Mutating a minibinder against a DJ-1/PfpI domain-containing protein

The target was a DJ-1/PfpI domain-containing protein from Bacillota.

Target sequence: MNYLILLTGCGLGDGSAIEEAICTYISLDKYNINYTPIAENIEKPSVNHYNNLESEYRNLLIESARIGRGKIANIKDIDIKEFDGLIIIGGLGIIKNTIDSEELEDMINFFIESNKPVGAMCAAIDFLNRYYDMSSIKSIAKTLKQSEAYHDVNANIFYTPAFRAGANLFEIQKGIDEIVYLMISN

Starting binder sequence: QKKTREEVKEDILKEIYEELNEEGRKLFKEIKELTKKNSEFKEVEDYGFYAFLLLHQYAISGDNKEQEEILELIKKLIKIMREKIEKAKQ

In silico complex, binder last:
């Protein structure tokens, strides 16, 4: 079993939420699931997370490689048909860095049309709303605790709110572990 | 059937506005006015979009302390945007 993990940079403000990515890697290791983090090889404006000011352009693939000790692939070098599932990490990068990406659109459509499991957390549900109507999931998500997950059987999408329901990292880890556990059974 | 970049951004902004409380909507309108009136300045437009995304995080955050910190950051970004506009007009 082999999962893709979509990253969009490094850090909440201009990329993937580091905490959410690491919790995901911990959970995949717990279940002995092989995974490949991926990112686009593109340049985007960054944010200085110390002072929260906009900073120089940075490469998403290079920055995403900082998460998980350099284990990553360029999305263009991946045959997505060989993967069993997709997990989309939250953070503002999944929204701001992806507005016109045809490659990401093609990947999302492939996993949804194939009925392969797609995991999402925090802001990733807002990204998915571009491709599948997430209004039902978003309504249910407002009632979820950080440790809880929801499965939309129609699109085979798994959601946990992560930081959207609170800031407790231990509870966030439980919610991420729950979507990974549910995805491997579906 | 494919949406343009600007159409996607407008959809994002509409969704954000709908989730905001009254205070957030006031800030949203202020950012919108600044970016609309100064659309020729790319840096102002980029800061504006980032401020809108922080407004979204403010609206959906499950933590009051995080919400307070985000709100203060947004106010700081608006101040920076105004300063950059003022400097560019000199």
């Amino acid at each position: 079993m082999n999962y893709l993990i979509l990253l969009t940079g490094c850090g909440l403000g201009d990329g993937s939420a580091i905490e959410e990515a690491i919790c995901t890697y911990i959970s995949l290791d717990k279940y002995n699931i092989n995974y490949t983090p991926i990112a686009e090889n593109i340049e985007k404006p960054s944010v200085n997370h110390y002072n929260n000011l906009e900073s120089e352009y940075r490469n998403l693939l290079i920055e995403s490689a900082r998460i998980g000790r350099g284990k990553i692939a360029n999305i263009k070098d991946i045959d997505i048909k060989e993967f069993d599932g997709l997990i989309i990490i939250g953070g503002l990068g999944i929204i701001k860095n992806t507005i016109d990406s045809e490659e990401l659109e093609d990947m999302i459509n492939f996993f949804i049309e194939s009925n392969k499991p797609v995991g999402a957390m925090c802001a990733a549900i807002d990204f998915l709303n571009r491709y599948y109507d997430m209004s039902s999931i978003k309504s249910i998500a407002k009632t979820l605790k950080q440790s809880e997950a929801y499965h939309d059987v129609n699109a085979n999408i798994f959601y946990t709110p992560a930081f959207r329901a609170g800031a407790n990292l231990f509870e966030i880890q439980k919610g991420i572990d729950e979507i990974v556990y549910l995805m491997i059974s579906n | 059937q494919k949406k343009t970049r600007e159409e996607v951004k407008e959809d994002i902004l509409k969704e954000i506005y709908e989730e905001l409380n009254e205070e957030g909507r006031k800030l949203f309108k202020e950012i919108k006015e600044l970016t609309k009136k100064n659309s020729e300045f790319k840096e102002v437009e980029d800061y504006g979009f980032y401020a809108f995304l922080l407004l979204h995080q403010y609206a959906i955050s499950g933590d009051n302390k995080e919400q307070e910190e985000i709100l203060e950051l947004i106010k700081k970004l608006i101040k920076i945007m105004r300063e950059k506009i003022e400097k560019a007009k000199q």

All structures and binding effects described here were predicted by computation, and none was measured.

Round 1. L54I+L73F changed the binder's Leu54, which grazed target Leu92, and Leu73, which rested against target Asn52. The pair was predicted to come out level with the current lead, the starting design, and was not kept. Ile54 and Phe73 made the same contacts as before, though a backbone hydrogen bond from binder Gly62 to target Arg164 disappeared. Exchanging one hydrophobic side chain for another seemed to matter little here.

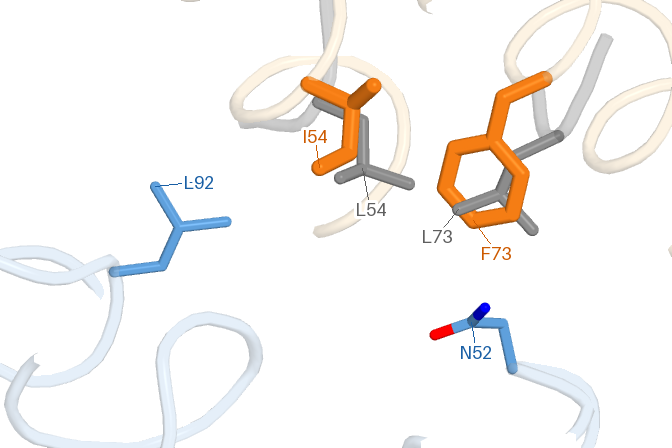
L54I and L73F beside target Leu92 and Asn52, with old side chains in gray, new ones in orange and target residues in blue. Dashes in these pictures mark polar contacts in a single prediction; the description keeps to bonds found in a majority of the models.

Round 2. Y47F+I60Y replaced the binder's Tyr47, which brushed target Leu53, and Ile60, which lay against target Arg164. Predicted affinity stayed about the same, and the lead stood. Phe47 settled against target Leu53 while binder Ile80 lost its contact there, perhaps an even trade. Tyr60 still leaned on Arg164, so the larger ring bought no evident advantage.

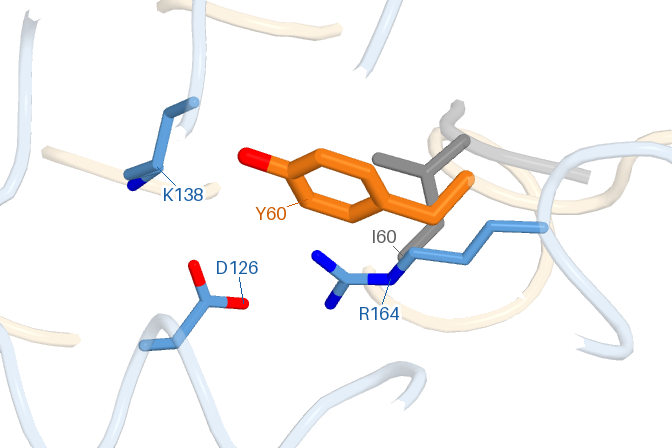
I60Y with target Asp126, Lys138 and Arg164.

Round 3. E19K+Y50F altered the binder's Glu19, which formed a salt bridge with target Arg164 but sat near the like-charged Asp126, and Tyr50, which touched target Val47. When the pair was modeled, the complex was destabilized, so it was dropped. The binder shifted: Lys19 hydrogen-bonded to the Arg164 backbone, Phe50 met target Gly13, Val47 and Asn52, and binder Lys2 lost its salt bridge to target Glu102. Reversing a charge beside an arginine was a plausible cause, although the missing tyrosine hydroxyl could also have mattered.

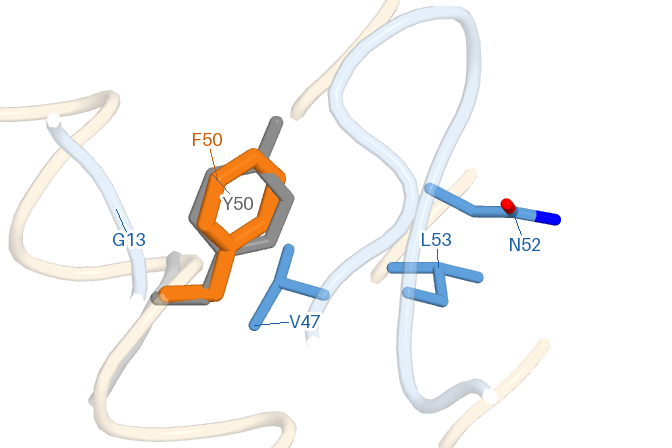
Y50F with target Gly13, Val47, Asn52 and Leu53, the old binder overlaid on the new pose.

Round 4. H56N+I60V shrank the binder's His56, which lay against target Asp126, and Ile60, the neighbor of target Arg164. This variant was predicted to bind much like the current lead and was set aside. Asn56 only skimmed Asp126 and Arg164, while Val60 preserved the Arg164 contact. Together with round 2, this suggested that position 60 accepted a range of sizes.

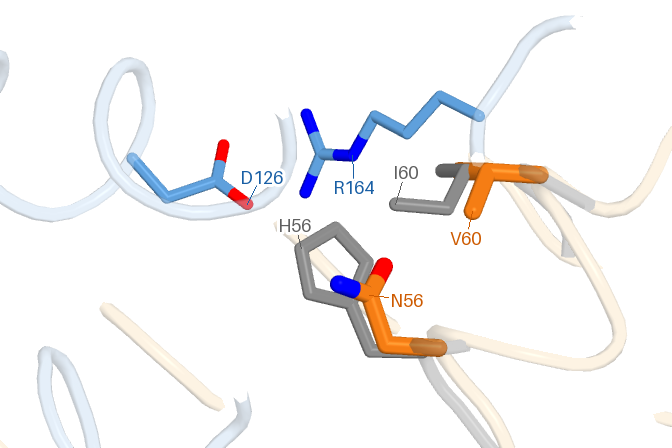
H56N and I60V near target Asp126 and Arg164.

Round 5. V8K+I80V changed the binder's Val8, nestled against target Ile99 and Arg130, and Ile80, which touched target Leu53. The model placed the variant level with the current lead, which stayed. Lys8 left Arg130 but still lay along Ile99 and hydrogen-bonded to its backbone, while the shorter Val80 hardly reached target Leu53. Lysine's long hydrocarbon stem probably stood in for part of the valine's surface.

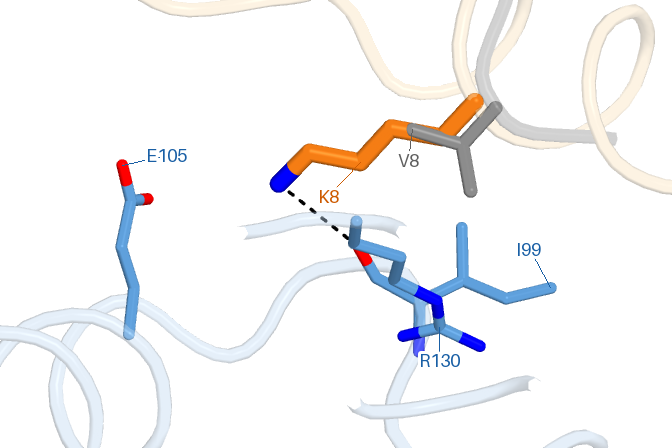
V8K among target Ile99, Glu105 and Arg130.

Round 6. K2Q+L54I removed the charge of binder Lys2, salt-bridged to target Glu102, and revisited binder Leu54 at the edge of target Leu92. Affinity was expected to stay put, and neither mutation was kept. Gln2 touched Glu102 without a salt bridge, and Ile54 still grazed Leu92. As in round 1, binder Gly62 lost its backbone hydrogen bond. The Lys2 bridge appeared dispensable, as charge pairs on flexible chain ends often are.

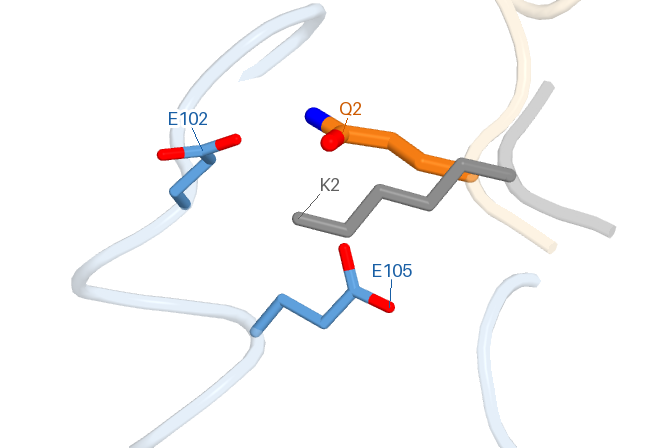
K2Q beside target Glu102 and Glu105.

Round 7. L53K+L54R placed positive charges at the binder's Leu53, which nestled among target Leu92, Ile95 and Lys96, and at the adjacent Leu54, which brushed Leu92. In the model the complex was severely destabilized, and the pair was rejected. No reliable binding arrangement emerged, so new contacts could not be assigned. The likely problem was forcing charges into a largely hydrophobic patch, where they would lose their surrounding water with little compensation.

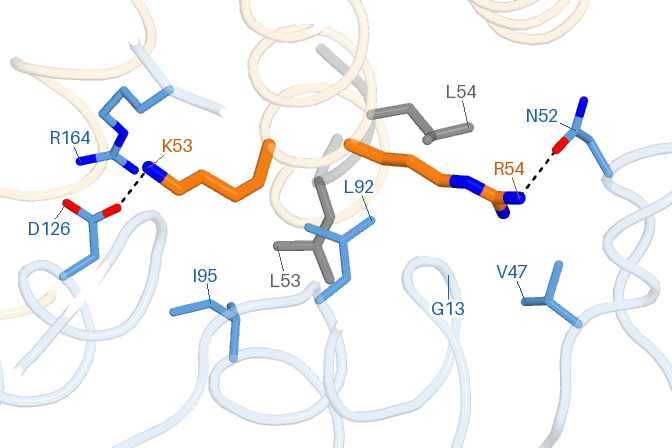
L53K and L54R with target residues including Val47, Leu92, Ile95 and Arg164.

Round 8. L53V+E66F shortened the same binder Leu53, beside target Leu92, Ile95 and Lys96, and replaced binder Glu66, which skimmed target Phe163. The variant was predicted to bind no differently from the current lead and was not adopted. It took a different pose, however, in which Val53 touched only Leu92 and Phe66 found no lasting partner. A smaller hydrophobic residue thus seemed tolerable at 53, but the tie did not show that valine could support the original arrangement.

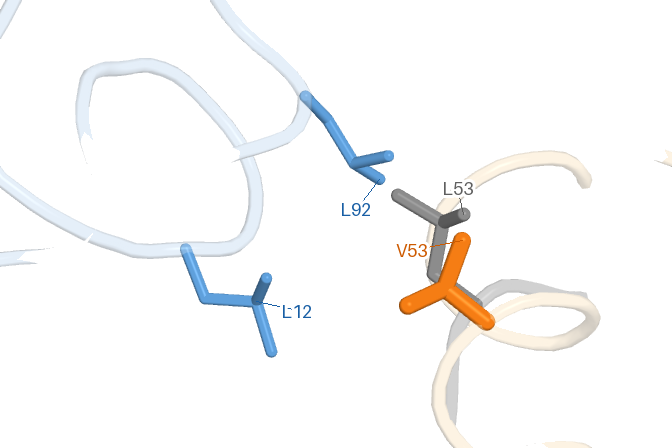
L53V with target Leu12 and Leu92, the old binder overlaid on the new pose.

Round 9. E43K+D46I removed two binder acids: Glu43, which had no consistent target contact, and Asp46, which sat near the like-charged target Glu54. The pair was predicted to fall behind the current lead and was discarded. Lys43 remained out of contact, and Ile46 just reached target Ser55. Relieving the repulsion was evidently not enough. Isoleucine may have suited these polar surroundings poorly, but the contacts gave no clear explanation.

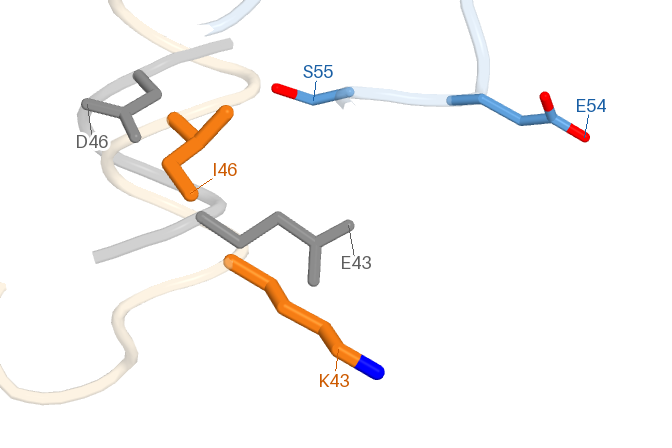
D46I and E43K, shown with target Glu54 and Ser55.

Round 10. Q57E+K79P changed the binder's Gln57, which lightly touched target Leu12 and Leu92, and Lys79, which had no regular target partner. Predicted affinity increased, and this variant became the current lead. Glu57 lay against Leu92 and formed a salt bridge with target Arg164, while Pro79 stayed off the target. Binder Tyr50 also gained a hydrogen bond to target Asn52, and binder His56 left target Asp126. The new bridge was the likeliest source of the gain, though the mutations were not separated. Proline usually strains a helix, so its survival here was no general recommendation.

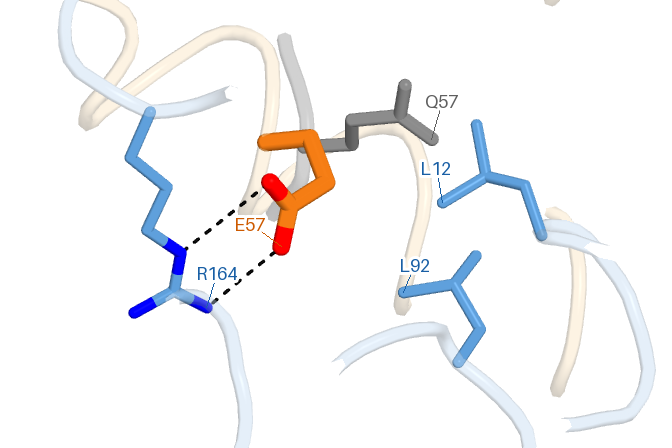
Q57E with target Leu12, Leu92 and Arg164.

Round 11. D46N+E57Q neutralized the binder's Asp46, which now grazed target Pro45 and Tyr57, and Glu57, the salt-bridge partner of target Arg164. When modeled, the complex was less stable, so the round 10 lead remained. Asn46 kept the same faint contacts, whereas Gln57 lost the bridge and went back to skimming target Leu12 and Leu92. With Pro79 still present, this strengthened the case for a negative charge at 57, although a cost from Asn46 could not be excluded.

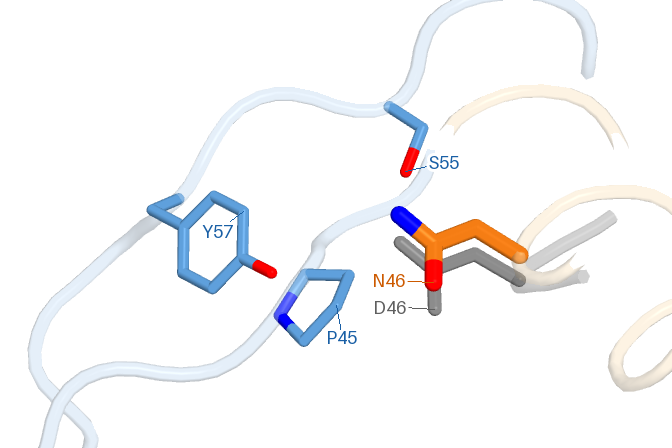
D46N near target Pro45, Ser55 and Tyr57.

Round 12. E15Q+L73D altered the binder's Glu15, which hydrogen-bonded to target Asn129 and formed a salt bridge with target Lys138, and Leu73, which rested on target Asn52. The variant was predicted to be a much weaker binder than the current lead and was dropped. Gln15 hydrogen-bonded to both former partners but could not pair charges with Lys138. Asp73 added a hydrogen bond to Asn52, while binder Tyr50 lost contact with target Leu92. The new hydrogen bonds apparently could not repay the lost salt bridge, the lost hydrophobic side chain, or both.

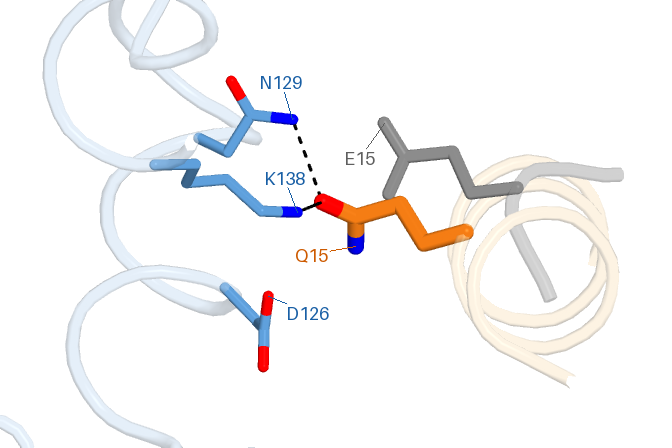
E15Q with target Asp126, Asn129 and Lys138.

Round 13. R5L+L73I changed the binder's Arg5, which touched target Ile99 and bridged to Asp100 despite the nearby positive Lys44, along with binder Leu73 beside target Asn52. The prediction put this pair behind the current lead, and it was not kept. Leu5 retained only the Ile99 contact, while Ile73 still met Asn52. Losing the Asp100 salt bridge was the more visible change and the probable cost, though isoleucine might also have fitted its helix less well.

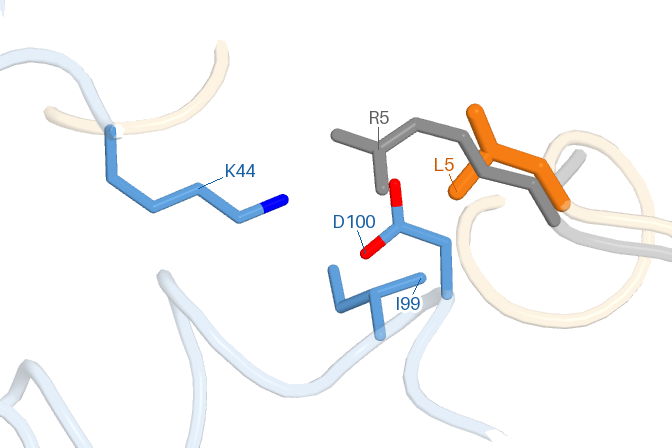
R5L beside target Lys44, Ile99 and Asp100.

Round 14. E15W+S61D replaced the binder's Glu15, partner of target Asn129 and Lys138, and Ser61, which brushed target Arg164. Predicted affinity fell sharply, leaving the lead unchanged. Trp15 lay against target Asp126 but made neither of the glutamate's polar interactions. Asp61 found no stable partner, and neighboring Gly62 lost its backbone hydrogen bond to Arg164. This echoed round 12 in pointing to a need for an acid at 15, though in each case the accompanying mutation could have contributed.

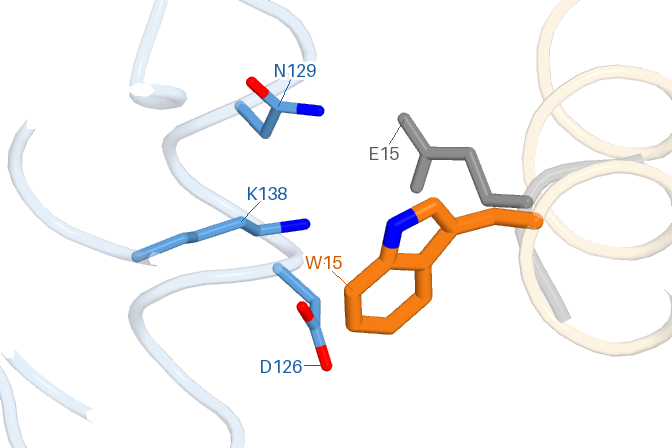
E15W with target Asp126, Asn129 and Lys138.

Round 15. D46H+E66Q changed the binder's Asp46, in slight contact with target Pro45 and Tyr57, and Glu66, which grazed target Ala167. The modeled complex was stabilized, and the variant became the current lead. His46 lay against Pro45 and hydrogen-bonded to target Ser55, Lys96 and the Ser46 backbone. Gln66 settled against Ala167 and hydrogen-bonded to the backbone of target Phe163. Binder Tyr47 and Lys84 also gained hydrogen bonds to the backbone of target Asn52 and Leu53, respectively. Histidine seemed to combine reach and polarity as isoleucine and asparagine had not, and glutamine could donate a hydrogen bond where glutamate could not. Either mutation, or both, could have produced the gain.

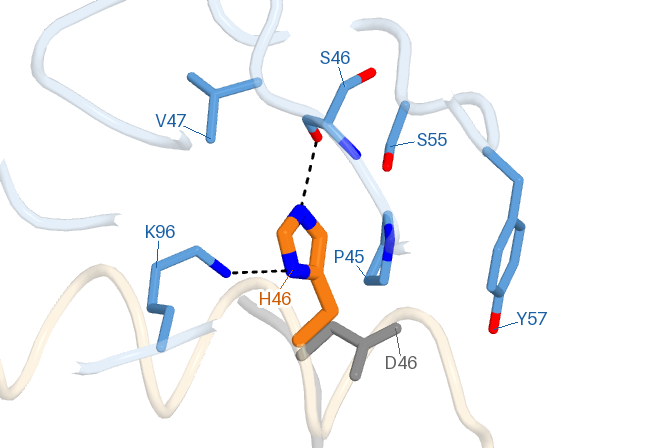
D46H with target Pro45, Ser46, Val47, Ser55, Tyr57 and Lys96.

The best design overall was the round 15 variant, carrying D46H+Q57E+E66Q+K79P. It was predicted to bind far better than the starting design, with a confidently modeled interface.

Final binder sequence: QKKTREEVKEDILKEIYEELNEEGRKLFKEIKELTKKNSEFKEVEHYGFYAFLLLHEYAISGDNKQQEEILELIKKLIPIMREKIEKAKQ

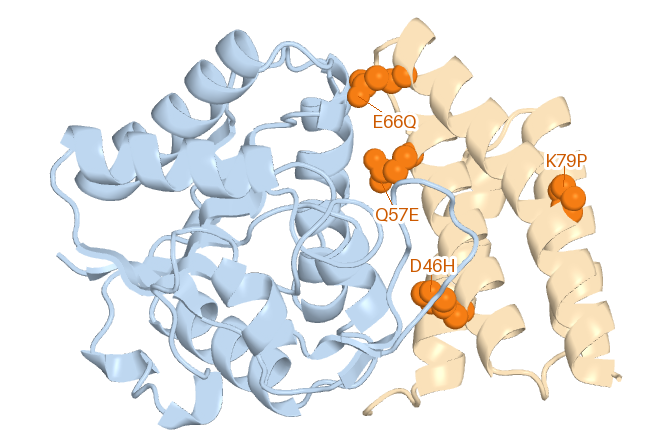
The whole final complex, with the target in pale blue, the binder in pale orange and side chains that differ from the start as orange spheres.

For this target, the predictions favored a hydrophobic center ringed by well-matched polar groups. Binder Phe49, Tyr50, Leu53 and Leu54 covered the patch formed by target Val47, Leu92, Ile95, Lys96 and Ile99. Around it, the favored residues were acids at binder positions 57 and 15, facing target Arg164 and Lys138, and arginine at 5, facing target Asp100. Histidine at 46 and glutamine at 66 supplied hydrogen bonds to target loops and their surroundings, including exposed backbone. Binder positions 2, 8, 56, 60 and 80 appeared more forgiving.

The predictions argued against charges at binder positions 53 and 54 together, and against giving up the salt bridges at 5, 15 or 57. Variants with lysine at 19, isoleucine or asparagine at 46, or aspartate at 61 or 73 also fared poorly. Because every round paired mutations, these preferences for individual positions remained inferences.